Researcher: A lone phenylalanine sits in a loop beside helices rich in glutamate and leucine. That is the site on our target, a bacterial HxlR family transcriptional regulator.

The target sequence is: MLDNRSGCPINLTMEVIGDRWSLVVIRDMMFGNRRHFRELLENSMEGIASNILSARLKHLVDIGLLSRSDDPSHKQKVIYSLSESAIQLVPVMATIGAWGRRHRPATRELSIRAQLLEEGGPELWEEFMDELRVLHLGASPKSEFSVLQKLTEAFQAAAEATKSELPSSDRDKIK

The starting minibinder is: SSEAELRRREVAEAFELLRQYAEARKNKSKDIAKTVSLAIKSARLIKKYGTPEQKAEFYRIYRAAD

Computed backbone of the complex, before any changes:
Amino acid sequence: MLDNRSGCPINLTMEVIGDRWSLVVIRDMMFGNRRHFRELLENSMEGIASNILSARLKHLVDIGLLSRSDDPSHKQKVIYSLSESAIQLVPVMATIGAWGRRHRPATRELSIRAQLLEEGGPELWEEFMDELRVLHLGASPKSEFSVLQKLTEAFQAAAEATKSELPSSDRDKIK
Amino acid sequence: SSEAELRRREVAEAFELLRQYAEARKNKSKDIAKTVSLAIKSARLIKKYGTPEQKAEFYRIYRAAD
Repeated sequence: MLDNRSGCPINLTMEVIGDRWSLVVIRDMMFGNRRHFRELLENSMEGIASNILSARLKHLVDIGLLSRSDDPSHKQKVIYSLSESAIQLVPVMATIGAWGRRHRPATRELSIRAQLLEEGGPELWEEFMDELRVLHLGASPKSEFSVLQKLTEAFQAAAEATKSELPSSDRDKIK
Repeated sequence: SSEAELRRREVAEAFELLRQYAEARKNKSKDIAKTVSLAIKSARLIKKYGTPEQKAEFYRIYRAAD
């Protein structure tokens, strides 16, 4: 049993988000506004299994990247929220996406948000984090401009363009 | 002053980028990344340099184009 992993900040980060699913779940909460178990499960582009999603959400809550509470709009549902420390993963998400876009076989429609985040740089990342603080932490809005709305619209437009260029049997593979 | 000149130039740039955004939306441009970048950059400039009146005008035009 290894309880003595190093104090290297990269190692400490990997102990929290270094599995195949934790960052992907956070991505879907950040960009897809998926706040409920069923939403995360049904809209997973990578096909997460329900037992894995359950374990990942428990892990993320236990270590303080997520919080959970009763949904005031849906008494029988739990809502998951990003913590401040999870929101501060926005720059990490932007740079990991930029690396993936350059070095992995990323598709155009799934790359467009990473492209826009990279091009916008730290000032855009700060705006996005402020927006997430409103949505997840109840902060007061600071801007009429929604970064999330624009990123979502860009993704939807790119996805629709790709779908219209495919044979009809293939169109159902793009969500 | 040179600071006032800078602010005037950057606000003019914000409205020029907004004009390009509105035209790209009207023409249903297929260059989605460029179209969204126009909105992002223009909004950042008006936030940084615009007066409250200029911001109000900017967002009225932006919402009409969006």

How does it sit there?

Modeller: This three-helix binder has no reliably predicted placement. Every effect on binding described here, like every structure, comes from computation and not from an experiment. Residues we number above 100 are the target's; the rest are the binder's. Each trial alters the best design so far, the parent sequence.

Researcher: What's the binding verdict on S37N, in helix 2?

Modeller: Favorable: stronger binding is predicted. The binder now takes a definite position, with N37 hydrogen bonding to the target's E119. Asparagine reaches farther than serine, which may bring its amide within range of the carboxylate. The swap joins the parent sequence.

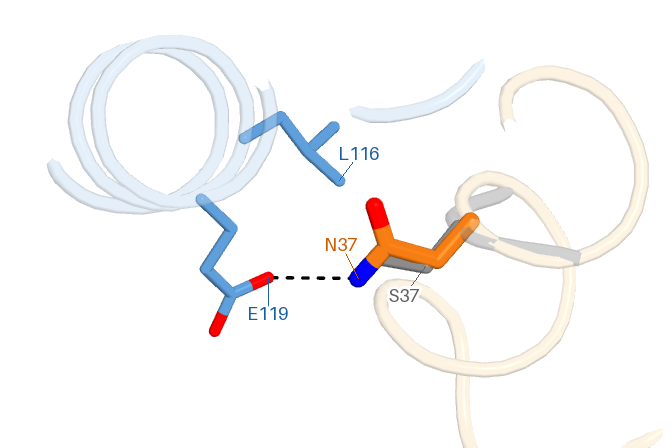
S37N beside target L116 and E119, with the old side chain gray, the new one orange and target residues blue. Here and below, any dashes link polar atoms that lie close in one sampled model; only those that persist from model to model count as bonds in the text.

Researcher: Should R25D with N37V and Y59L be considered a gain-of-binding variant?

Modeller: No, it loses heavily in predicted binding and has no dependable placement. Valine cannot make N37's hydrogen bond to E119, and helix 3 gives up the ring that lay against E144 and F145. Removing R25's positive charge near K150 apparently cannot compensate.

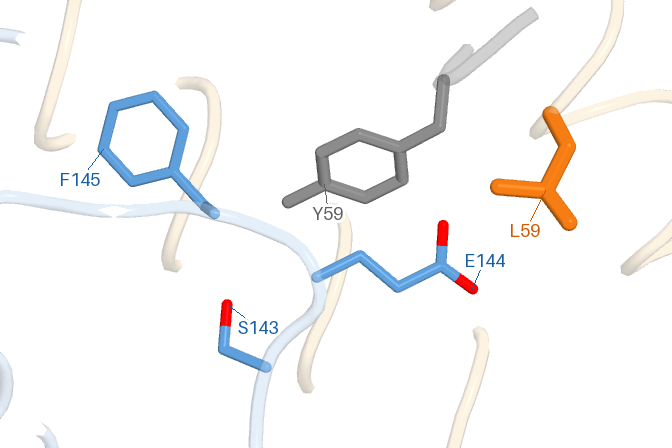
Y59L with target S143, E144 and F145.

Researcher: Is binding impaired by A39L?

Modeller: Yes, it is predicted to be impaired. A39, in helix 2, rests against the target's F145, and with leucine the binder's position becomes uncertain. Leucine may be too bulky in these surroundings, so alanine stays.

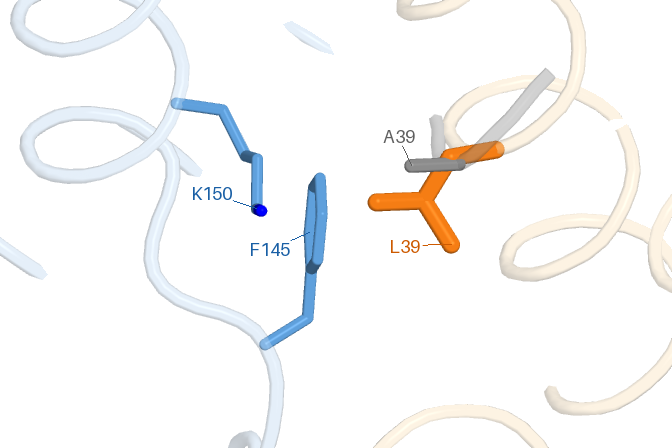
A39L with target F145 and K150.

Researcher: What's the verdict on R25K with I40L?

Modeller: Favorable: modelled binding is stronger, and both swaps are kept. In helix 2, I40 touched L124 and F145; L40 also reaches L116 and K150, perhaps because it branches farther from the backbone. In helix 1, R25 sat near the like-charged K150, whereas K25 makes no lasting contact. New links include a salt bridge from K48 to E123 and a hydrogen bond from Y59 to S143, while R44 trades its bond to the G120 backbone for contact with E127. Either swap could be responsible.

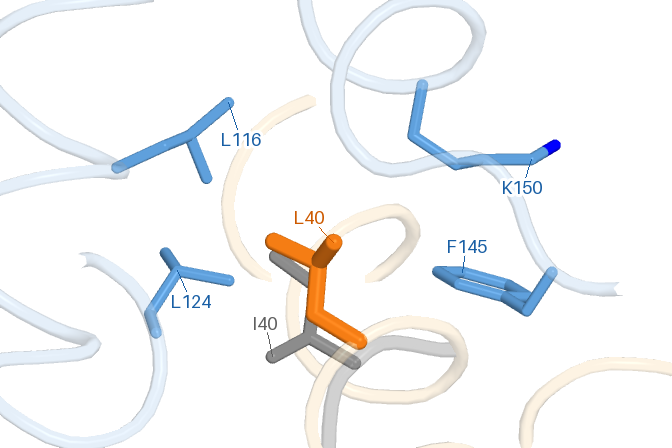
I40L among target L116, L124, F145 and K150.

Researcher: Does V36L with L40F count as a gain?

Modeller: No, predicted binding falls sharply. F40 adds contacts with V147 and L151, but L36, a helical turn away, loses A154. R44 also leaves E127, and the bridge from K48 to E123 breaks. The extra bulk may disturb the seating of helix 2.

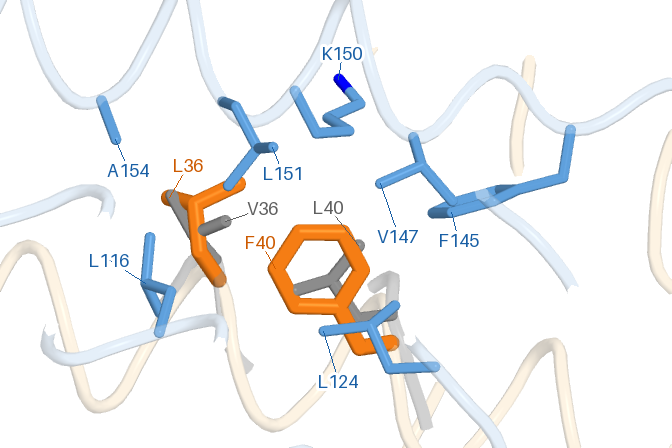
L40F and V36L with target L116, L124, F145, V147, K150, L151 and A154.

Researcher: Is binding impaired by A39L, Y59T and R63H together?

Modeller: Yes, severely, in the prediction. L39 touches both F145 and K150, but helix 3 loses much of its hold on the target loop. T59 only grazes E144, without tyrosine's contacts to S143 and F145. H63 lacks arginine's salt bridge to E144, and Y62 comes off F145.

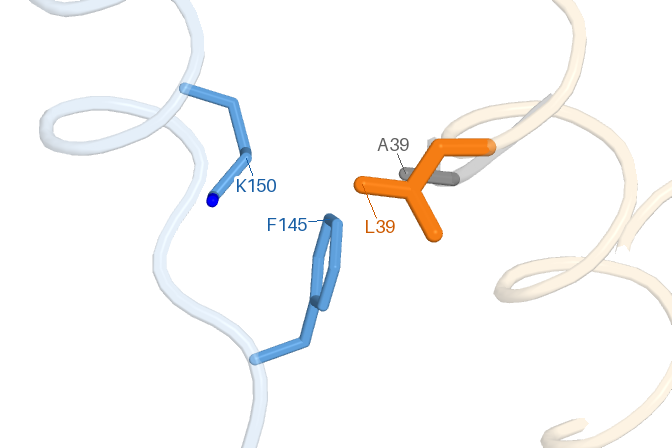
A39L next to target F145 and K150.

Researcher: What's the verdict on V36E, N37K and A43I?

Modeller: Unfavorable: much weaker binding is expected, with no clear placement. V36 lay against L116, K150 and A154, a largely nonpolar surface that probably suits glutamate poorly. The other swaps replace the amide bonded to E119 and enlarge a small residue facing F145, so the blame cannot be assigned.

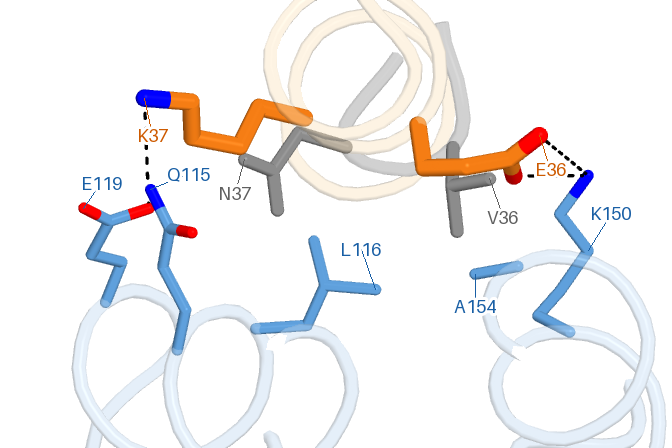
V36E and N37K with target Q115, L116, E119, K150 and A154.

Researcher: Is I32A with N37S and L40F a gain-of-binding variant?

Modeller: No, computed binding drops steeply, and the binder shifts. I32, in helix 2, nestled among I112, A154, A157 and A158; alanine only brushes A154 and A157. S37 loses the hydrogen bond to E119, and F40 gains V147 and L151 but leaves L116. The shortened side chains seem unable to span their gaps.

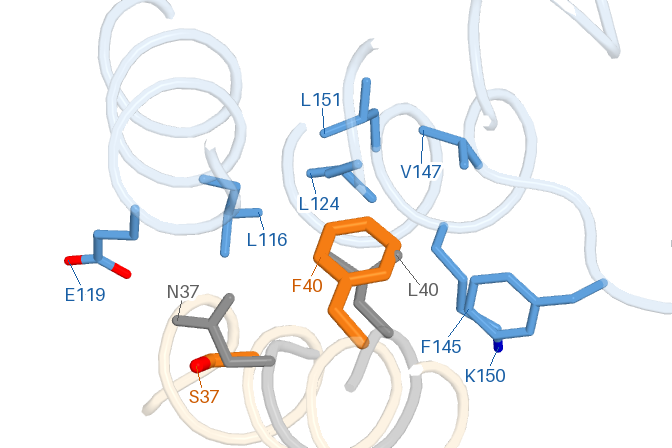
L40F and N37S with target L116, E119, L124, F145, V147 and L151.

Researcher: Do A39I, L40D and R44I impair binding?

Modeller: Yes, the predicted damage is large, and no placement is convincing. Aspartate puts a charge where L40 met L116, L124 and F145, which is probably costly to bury. Isoleucine cannot replace R44's salt bridge to E123, and I39 adds bulk beside F145.

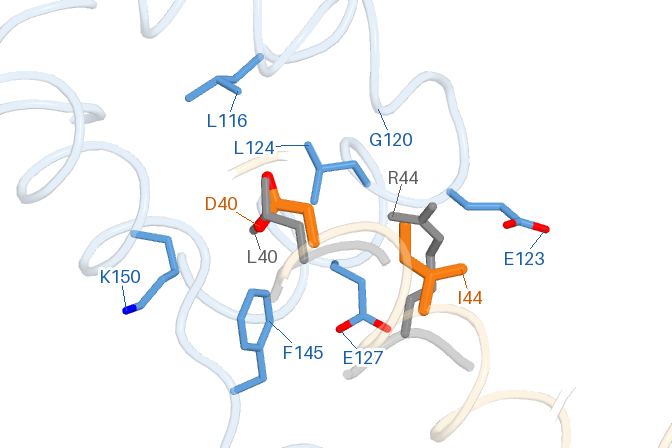
L40D and R44I with target L116, E123, L124, E127 and F145.

Researcher: What's the verdict on I32P, A39Q and L40F?

Modeller: Unfavorable: far weaker binding is predicted. P32 loses A158, and proline may strain the helix. Q39 touches K150 in place of F145, while F40 leaves both L116 and F145. As in the earlier F40 variants, R44 parts from E127 and K48 from E123, which casts suspicion on the ring without isolating it.

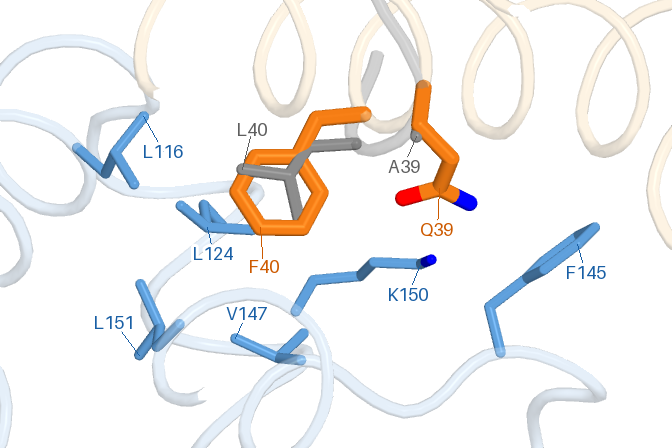
L40F and A39Q with target L116, L124, F145, V147, K150 and L151.

Researcher: Should Y21Q with V36M and R44V be considered a gain?

Modeller: No, it loses predicted binding. In helix 1, Q21 lacks tyrosine's hydrogen bond to K150. M36 exchanges K150 for E153, and V44 touches L124 but cannot pair with E123. A39 and L40 also lose F145, so both polar and nonpolar losses may contribute.

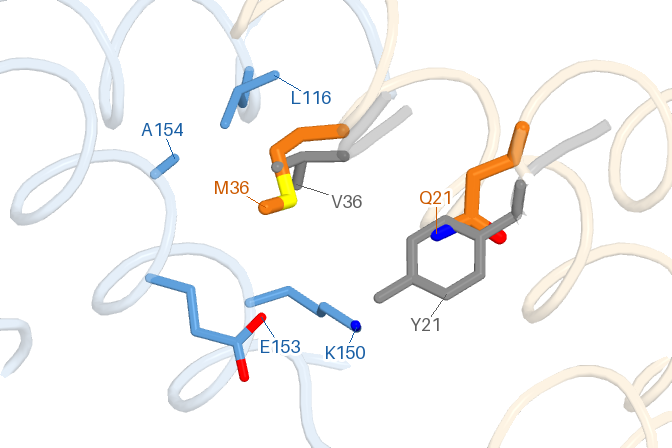
V36M and Y21Q with target L116, K150, E153 and A154.

Researcher: Is binding impaired by Y21R, I32M and K47A?

Modeller: Yes, modelled binding is badly impaired, and the binder has no settled position. Arginine brings a positive charge where tyrosine bonded to K150, possibly repelling it. Flexible methionine may fit I32's niche less well, and alanine lacks the length that let K47 reach from helix 2 to K142 and S143.

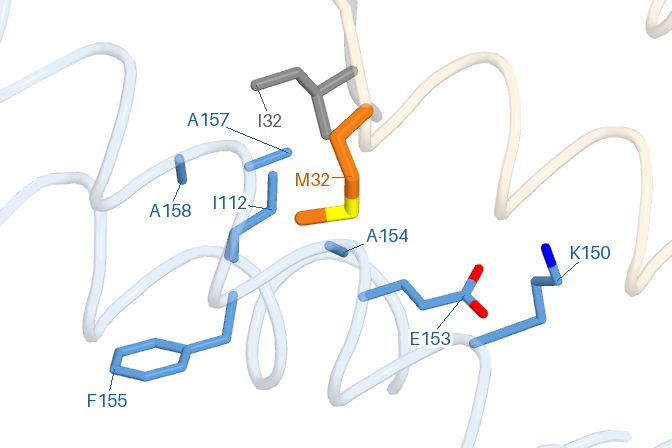
I32M, laid onto the parent sequence's pose, with target I112, A154, A157 and A158.

Researcher: What's the verdict on A33Y?

Modeller: Unfavorable: weaker binding is predicted. A33, in helix 2, only skimmed I112, Q115 and L116. Tyrosine presses against Q115, L116 and E119, but N37 loses its bond to E119 and I32 loses A158. The ring seems to make its contacts at its neighbours' expense.

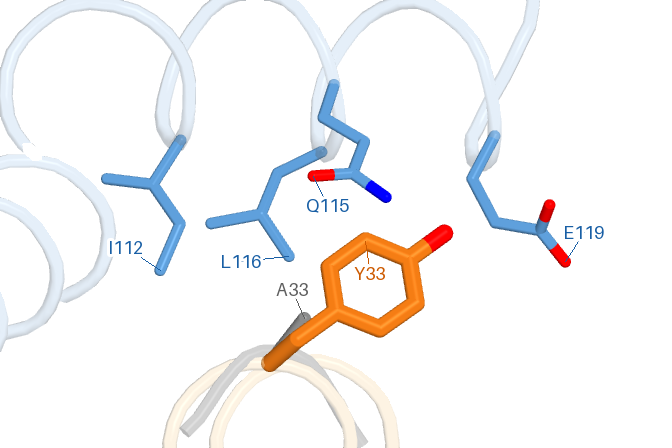
A33Y with target I112, Q115, L116 and E119.

Researcher: Do A4E, N37S and D66S make a gain-of-binding variant?

Modeller: No, the predicted loss is large, and the placement becomes unreliable. A4, in helix 1, had no regular target partner. The likelier causes are the serines, which replace the amide bonded to E119 and the acidic side chain at the binder's tail that paired with K150.

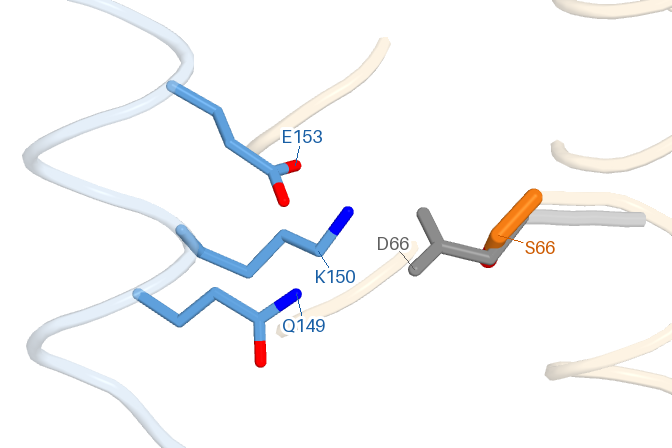
D66S, laid onto the parent sequence's pose, with target Q149, K150 and E153.

Researcher: Is binding impaired by A33L, A39V and Y59M?

Modeller: Not at all; it is predicted to be enhanced, and all three swaps enter the parent sequence. L33 settles against I112, Q115 and L116, and V39 adds K150 while keeping F145. Moderate nonpolar growth may fill these spaces without the crowding suspected for Y33 or L39. There are costs: M59 retains only E144, and V36 loses K150 and A154. No single swap can take the credit.

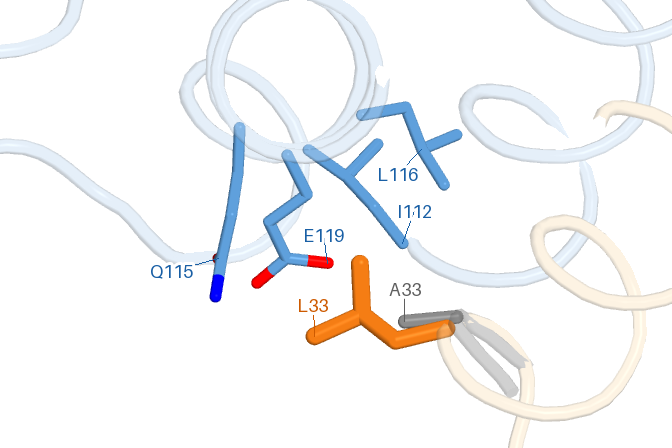
A33L with target I112, Q115, L116 and E119.

Researcher: What's the verdict on T35V, I46A and R63K?

Modeller: Favorable: stronger binding is computed, and the swaps are kept. Positions 35 and 46, in helix 2, have no persistent target contact before or after, and K63 preserves the salt bridge to E144. V36 and Y62 gain packing against K150, but the contacts of the swapped residues don't explain the improvement.

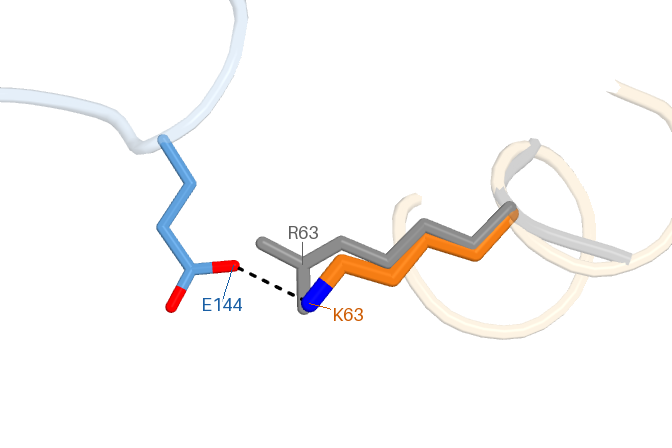
R63K with target E144.

Researcher: Which design is best overall?

Modeller: The one carrying R25K, A33L, T35V, S37N, A39V, I40L, I46A, Y59M and R63K. It is predicted to bind far better than the start, with a confidently modelled interface.

Its sequence is: SSEAELRRREVAEAFELLRQYAEAKKNKSKDILKVVNLVLKSARLAKKYGTPEQKAEFMRIYKAAD

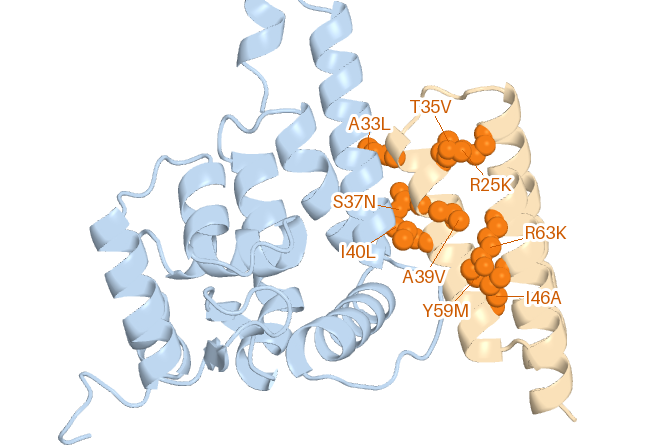
The whole final complex, with the target pale blue, the binder pale orange and side chains that differ from the start as orange spheres.

Researcher: What does this target want from a binder?

Modeller: The predictions favor an aliphatic face on helix 2. I32 lies against I112 and the target alanines, L33 and V36 cover L116, and V39, L40 and A43 gather around F145, with L40 also reaching L124. From helix 3, M59 and Y62 both touch F145 in the finished complex.

Around that face, they favor complementary polar groups: N37's amide for E119, positive R44 and K48 for E123, lysine or arginine at 63 for E144, and Y21, Y62 and acidic D66 for K150.

They disfavor tyrosine at 33 and leucine at 39, each tried alone. On the less direct evidence of combined swaps, they also disfavor phenylalanine at 40, acidic residues at 36 or 40, replacing I32, and removing those polar partners. A larger side chain that touches more of the target can still lower predicted binding when its neighbours lose their hold.